# Side-chain preferences of a nanobody modelled against CutA

The target was CutA, a bacterial cation tolerance protein, with the sequence: MEDQAIVVLVTAPDMETGREIGRILVEKKLAACANVISPVNSLFTWEGKINDEQEVLLIIKSRLSIFQDRLLPAILELHPYQVPEVLALPVLVGNPAYLEWIAESTAGEL

The binder was a nanobody (VHH), which began as: QVQLQESGGGLVQAGGSLRLSCAVSGIDITDYLNYWYRQAPGKQRELVAIISRSGYTFYADSAKGRFTISRDNTKNTVYLQMDNLKPEDTAVYYCNARDSGEAYWGQGTQVTVSS

In silico complex, binder last:
């Protein structure tokens, strides 16, 4: 259970911010990989109005066992939003070699 | 009006040091992530360093061990101490502050490192 591979979804205001976050997470071995996808249109209600913001989406590959105490705090420190979107999803099944690579790439550094 | 004003650039010999300052008015720097970027002629702008709201610092590989980002909250100023400078550090250096709704840029300060 603690070594469960996860995909973490994070929105960021622009490509530069998204790439910076992704790079740092990979360098610190908090993520095996971070995809940065642009454009993303974020539609939401705020103060009674529909907002339509152009953002980017990070798809971060990591492990559940390091999410709460290491990965999430690092994302929060690096993210310009005070309450950023950070959602972890379990990987139900996957390519075994890729899943092993996620575990290896996020192991060892504390 | 929000203003970010860099200073401290100039010409320096390889191996030397410079301290860049980013004086900020119109916002409180502790509410923002603060960044230093640089851009050499003909190249894309690249990140140099970040200081988070809580004071944690992050560095690009090219800056690690030689550069130190810091801030003085009472002066509302962000610094970049640059030591052991190399010709490849020659660039215009920009400070930047970001939060959920705003990104503010300075005008840049030139750093030139001669061999």
């Amino acid at each position: 259970m603690e070594d469960q591979a996860i995909v973490v979804l994070v929105t960021a205001p622009d490509m530069e911010t998204g790439r910076e976050i992704g790079r740092i997470l990979v360098e610190k071995k908090l993520a095996a990989c971070a995809n940065v996808i642009s454009p993303v249109n974020s539609l939401f209600t705020w103060e009674g109005k529909i907002n339509d913001e152009q953002e980017v989406l990070l798809i971060i590959k990591s492990r559940l066992s390091i999410f709460q105490d290491r990965l999430l705090p690092a994302i929060l420190e690096l993210h310009p939003y005070q309450v950023p979107e950070v959602l972890a999803l379990p990987v139900l099944v996957g390519n075994p070699a890729y899943l092993e690579w996620i575990a290896e790439s996020t192991a060892g550094e504390l | 009006q929000v203003q970010l004003q860099e200073s401290g650039g100039g010409l320096v010999q390889a191996g030397g040091s410079l301290r860049l300052s980013c004086a900020v008015s119109g916002i409180d720097i502790t509410d923002y992530l603060n960044y230093w970027y640089r851009q050499a002629p003909g190249k894309q702008r690249e990140l140099v360093a970040i200081i988070s709201r809580s004071g944690y610092t992050f560095y690009a590989d090219s800056a690690k061990g030689r550069f130190t980002i810091s801030r003085d909250n009472t002066k509302n100023t962000v610094y970049l101490q640059m030591d052991n400078l190399k010709p490849e550090d020659t660039a215009v250096y920009y400070c930047n502050a970001r939060d959920s709704g705003e990104a503010y840029w300075g005008q840049g300060t030139q750093v030139t490192v001669s061999s």

The site on CutA comprised a largely acidic helical stretch from E16 to K28, a helix end carrying E77 and L78, and the adjoining loop from H79 to Q82. Numbering is sequential along each chain and follows no antibody scheme. All structures and binding effects described here were computed, and none should be taken as an experimental observation. Each variant was built on the best design so far, termed the parent sequence, and compared with it.

## CDR3 and CDR1 beside the target loop

The first substitution, S100E, replaced a CDR3 serine that lay against target Y81 and shared a backbone hydrogen bond with P80. Predicted affinity rose, and the variant became the parent sequence. The glutamate kept the Y81 contact, although the hydrogen bond was absent from this model. Its longer side chain may have covered the aromatic ring better.

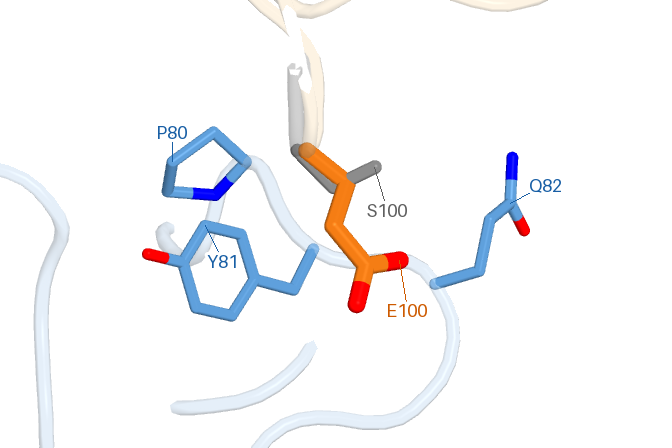
S100E is shown beside target P80, Y81 and Q82, with the old side chain gray, the new one orange and target residues blue. In every panel, a dashed line is a polar contact in that particular model; the text counts only contacts that most of the models share.

In CDR1, D31Q and Y35S altered two marginal contacts, those of D31 with target Q82 and of Y35 with E20 and L78. The pair was predicted to weaken binding and was not retained. Q31 still grazed Q82, but S35 had no steady partner, and the contacts of binder L33 with target H79 and binder Y37 with target E16 disappeared. The tyrosine ring may have supported these neighbours.

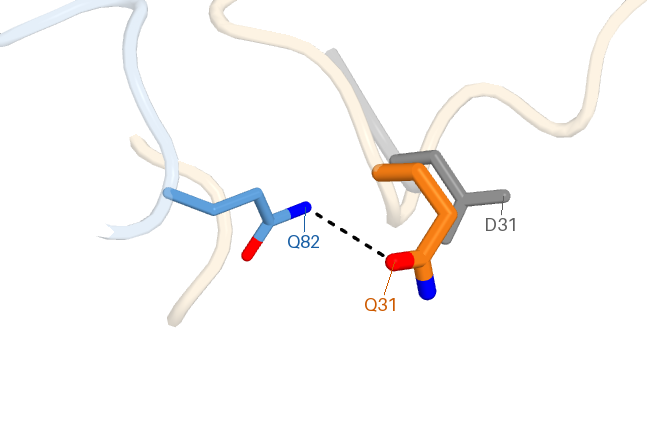
D31Q is shown beside target Q82.

## CDR2 on the helices, and the CDR3 edge

Y56W and F58W enlarged two CDR2 aromatics. Y56 had only brushed target K28 and E77, whereas F58 rested against I24, K28, E77 and L78. This variant ranked higher, and both tryptophans were carried forward. W56 now covered K28, E77 and L78, leaving W58 on I24. Binder D61 no longer lay near the like-charged target E27, though binder Y37 lost its E16 contact. Better packing and less repulsion may both have contributed.

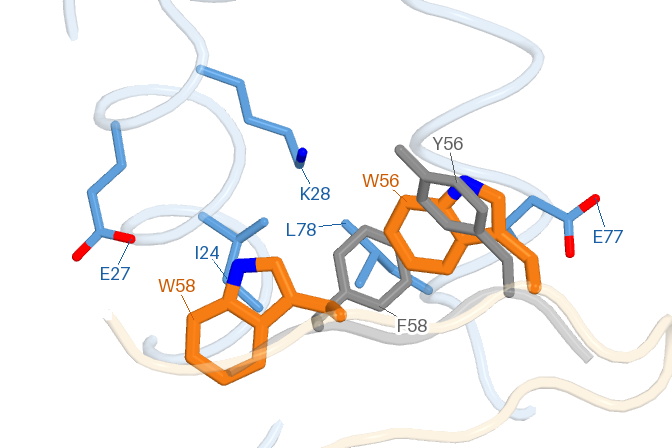
Y56W and F58W are shown with target I24, E27, K28, E77 and L78.

I50R placed a charge in CDR2 where isoleucine had lightly touched target I24 and L78. Predicted affinity fell sharply, and the variant could not be placed reliably on CutA. A long, charged side chain probably suited this hydrophobic spot poorly.

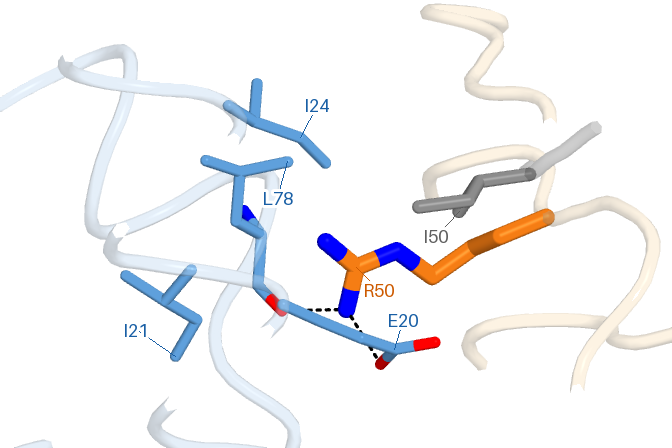
I50R is shown among target E20, I21, I24 and L78.

S54R replaced a CDR2 serine hydrogen-bonded to target E77, while E100Y replaced the glutamate lying against Y81. Together they were predicted to be severely damaging, and no dependable binding geometry emerged. Either bulky residue might have crowded the interface.

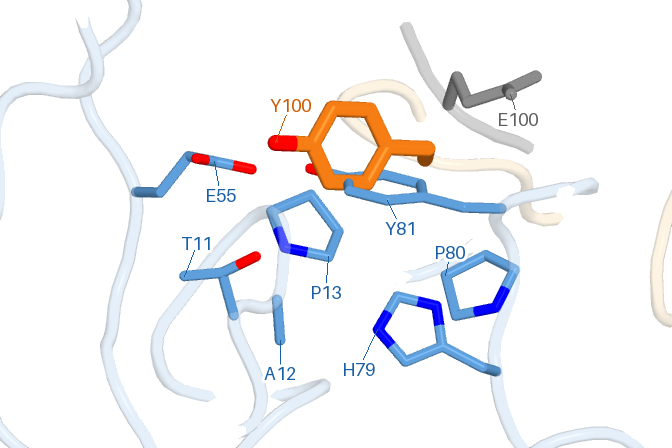
E100Y is overlaid on the parent pose, near target P13, E55, H79, P80 and Y81.

G101K added a side chain at a CDR3 position with no persistent target contact. Predicted binding was essentially unchanged, so the parent sequence stood. The lysine likewise found no steady partner, consistent with its neutral effect.

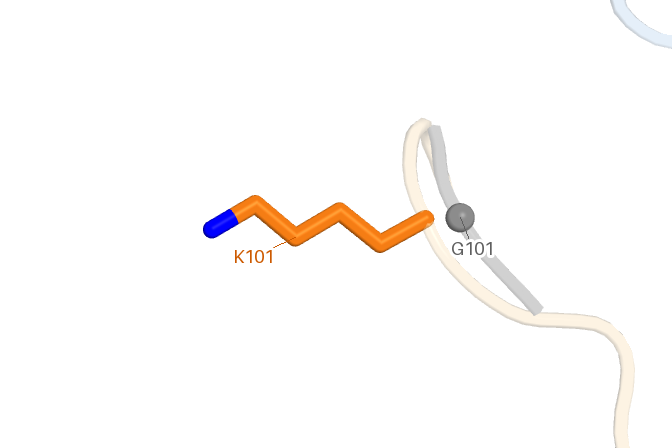
G101K is shown with no target residue close enough to draw.

G101K was then combined with D99Q, which replaced an aspartate that skimmed target P80. The combination was predicted to strengthen binding and became the parent sequence. K101 formed a salt bridge with target E53 and lay against P13 and Y81, while Q99 only grazed P80 and Q82. Binder R53 lost a hydrogen bond to the Y81 backbone. Since lysine alone had made no difference, removing the nearby negative charge may have freed it to reach E53, although D99Q was never tested separately.

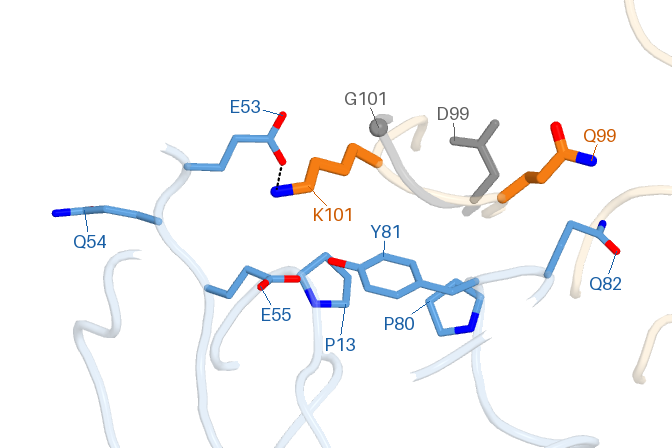
D99Q and G101K are shown with target P13, E53, P80, Y81 and Q82.

## Contacts around target E77 to Q82

D31N removed the charge from the CDR1 residue at the fringe of target Q82. The substitution was predicted to be tolerated, but brought no gain and was not adopted. N31 made no lasting contact, suggesting that this position contributed little.

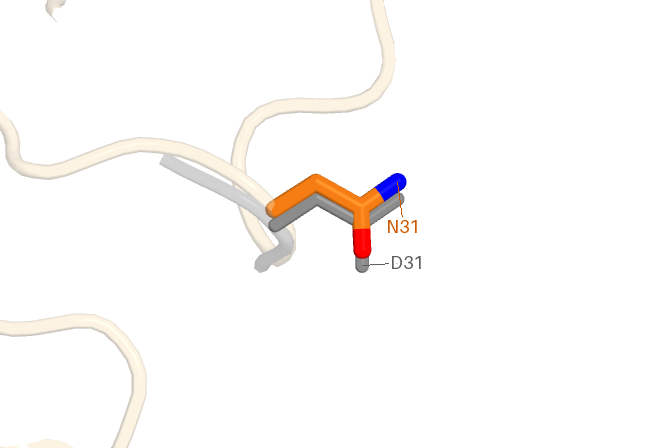
D31N is shown with no target residue within drawing range.

I50Y and S54T changed the isoleucine near target I24 and L78 and the serine bonded to E77. The variant ranked far lower. Y50 met L78 and hydrogen-bonded to the E77 backbone, and T54 kept its bond to E77, but binder L33 lost contact with L78. These contacts did not readily explain so large a drop, although the tyrosine may have been too bulky.

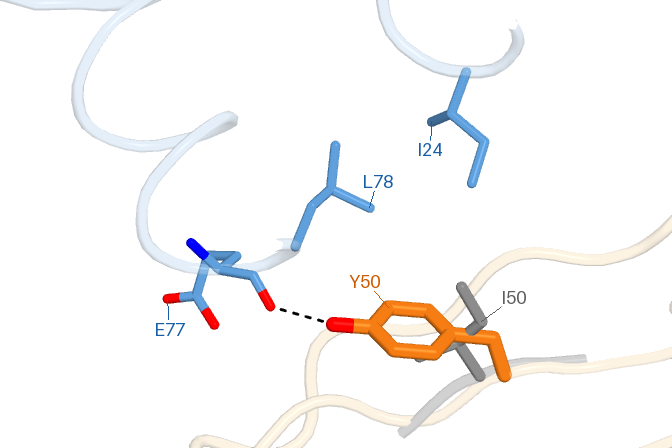
I50Y is shown with target I24, E77 and L78.

R53F was paired with E100D. In the parent sequence, R53 of CDR2 hydrogen-bonded to the backbone of target L76 and H79, while E100 lay against Y81 and now bonded to the backbone of P80 and Q82. The pair was predicted to diminish binding. F53 rested on P80 without the arginine's bonds, D100 kept only the P80 bond, and binder L33 lost its L78 contact. Phenylalanine's lack of side-chain donors and aspartate's shorter reach were both plausible causes.

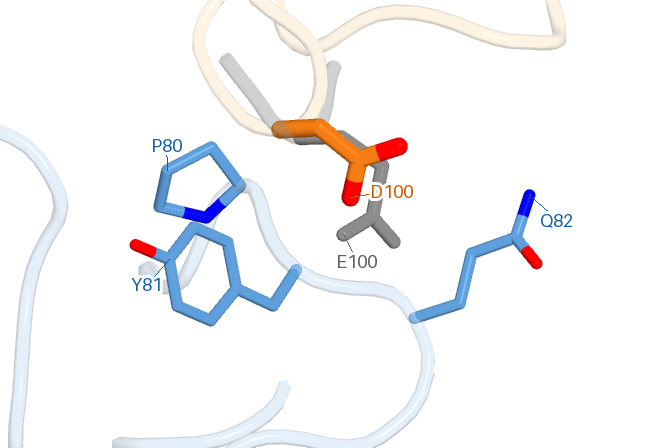
E100D is shown beside target P80, Y81 and Q82.

S54G and E100H replaced the serine bonded to target E77 and the glutamate spanning P80 to Q82. A large fall in predicted affinity followed. G54 scarcely reached E77, and H100 retained only the backbone bond to P80. Contacts were thus lost at both positions, and either loss could have been responsible.

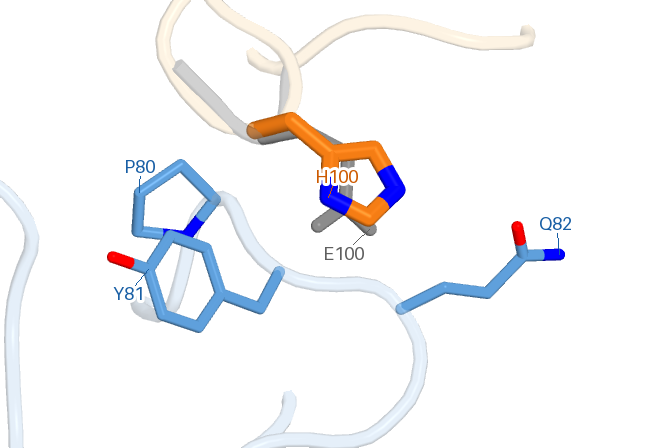
E100H is shown beside target P80, Y81 and Q82.

## The aromatic patch and the acidic helical residues

W56F and W58Y introduced smaller rings where W56 covered target K28, E77 and L78, and W58 touched I24 and by now hydrogen-bonded to E27. The variant ranked about level with the parent sequence, which was kept. Y58 preserved both interactions, F56 contacted only E77, and binder D61 again approached E27. The patch apparently accepted more than one aromatic pairing.

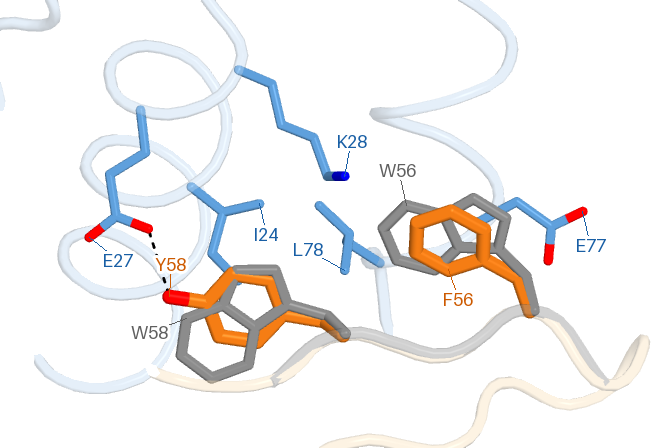
W56F and W58Y are shown with target I24, E27, K28, E77 and L78.

S52D altered a CDR2 serine that sat against target E77 and hydrogen-bonded to it. This single substitution was predicted to weaken binding greatly, and the complex could not be modelled with confidence. The likely reason was that a hydroxyl donor had given way to a carboxylate facing another carboxylate.

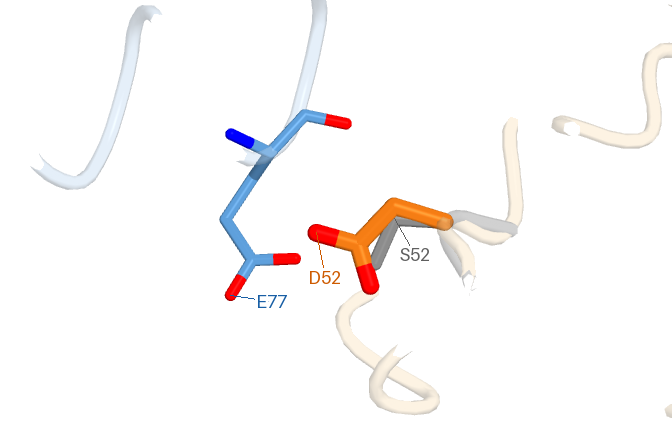
S52D is overlaid on the parent pose beside target E77.

R98N shortened the CDR3 arginine that formed salt bridges with target E16 and E20 and a hydrogen bond with T17. Predicted affinity fell steeply. N98 made only glancing contact with T17 and P80, presumably lacking both the length and the charge to engage the glutamates.

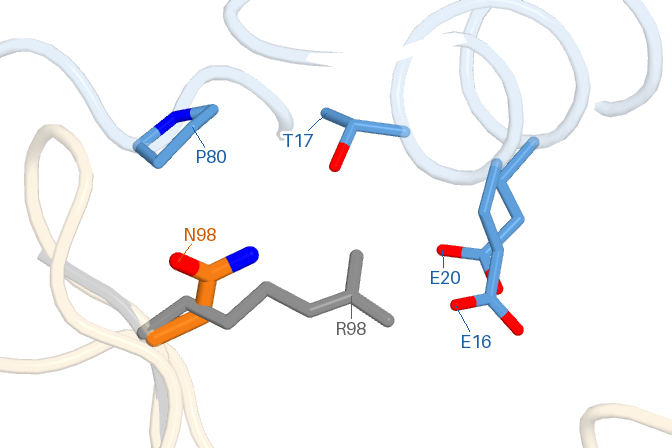
R98N is shown with target E16, T17, E20 and P80.

W58I exchanged the ring that touched target I24 and bonded to E27 for a branched aliphatic group. It ranked lower. I58 contacted I24, K28 and L78, and binder W56 gained target A74, but the E27 bond was gone. Binder D61 also drew near E27, and binder L47 lost its E20 contact. Hydrophobic contact alone seemed not to replace an aromatic ring here.

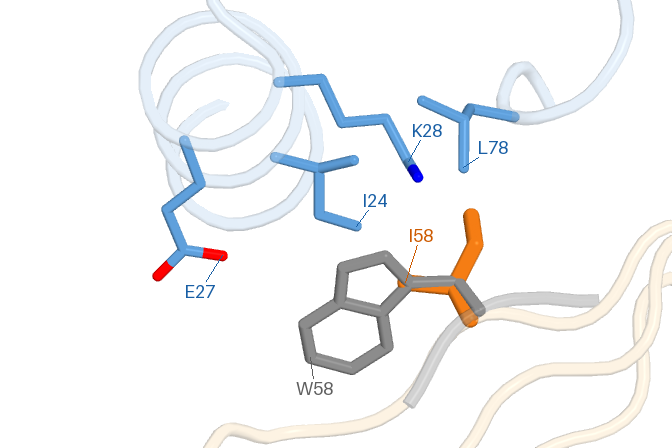
W58I is shown with target I24, E27, K28 and L78.

Y35N and W56Y changed the tyrosine bordering target E20 and L78 and the tryptophan over K28, E77 and L78. The combination was predicted to be damaging. Y56 touched E77 and hydrogen-bonded to K28, while N35 had no stable contact. Binder R98 traded its salt bridge with target E20 for one with D14, again hinting that Y35 positioned its neighbours, though the two substitutions could not be separated.

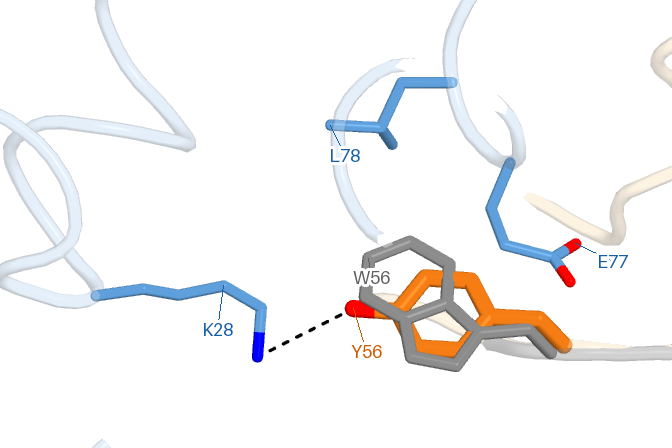
W56Y is shown with target K28, E77 and L78.

L33V and R98I altered the CDR1 leucine lying across target L78, H79 and P80 and the arginine paired with E16 and E20. The variant ranked much lower and yielded no trustworthy arrangement of the complex. Given R98N, losing the arginine may have sufficed, leaving the effect of valine unknown.

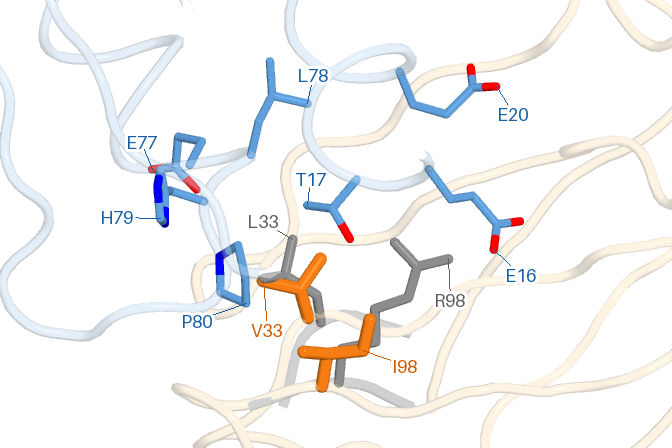
L33V and R98I are shown with target E16, T17, E20, L78, H79 and P80.

W58N and E100V replaced the tryptophan at target I24 and E27 and the glutamate along P80 to Q82. They were predicted to diminish binding substantially. N58 kept I24 and bonded to K28 instead of E27, which binder D61 again approached. V100 retained the P80 and Y81 contacts but lost the Q82 bond. Loss of the ring, the carboxylate or both may have accounted for the decline.

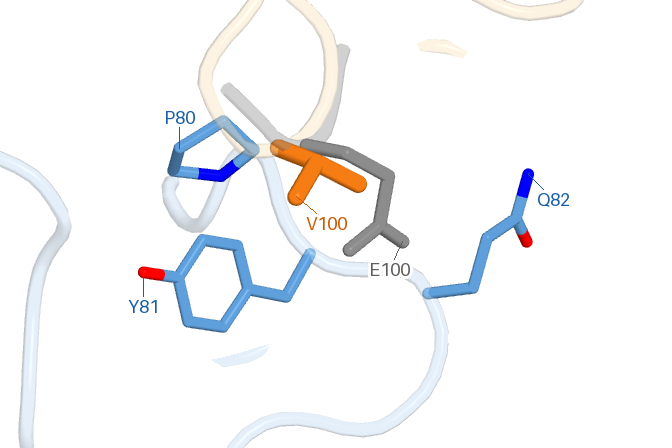
E100V is shown beside target P80, Y81 and Q82.

## The interface as a whole

The best design carried Y56W, F58W, D99Q, S100E and G101K. It ranked far higher than the starting nanobody, and its interface was predicted with confidence.

Its sequence was: QVQLQESGGGLVQAGGSLRLSCAVSGIDITDYLNYWYRQAPGKQRELVAIISRSGWTWYADSAKGRFTISRDNTKNTVYLQMDNLKPEDTAVYYCNARQEKEAYWGQGTQVTVSS

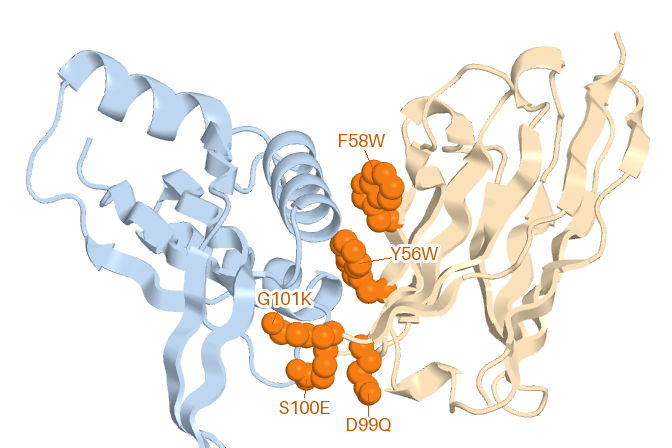
The final complex is shown with CutA pale blue, the nanobody pale orange and the side chains that differ from the start as orange spheres.

The predictions favored a binder that complemented CutA's acidic surface, with arginine at 98 for target E16 and E20, and lysine at 101, accompanied by glutamine at 99, for E53. Serines at binder positions 52 and 54 suited target E77. Aromatics at 56 and 58 suited the patch around target I24, K28 and L78, with tryptophan or tyrosine at 58 also able to bond to E27. Along the target loop, the preferred designs held leucine at 33, arginine at 53 and glutamate at 100, although only the last was tested in isolation.

The predictions disfavored an acid at binder position 52, arginine at 50, a non-aromatic residue at 58 and loss of R98. Paired substitutions argued, less directly, against adding bulk at 50, shrinking Y35 or replacing S54.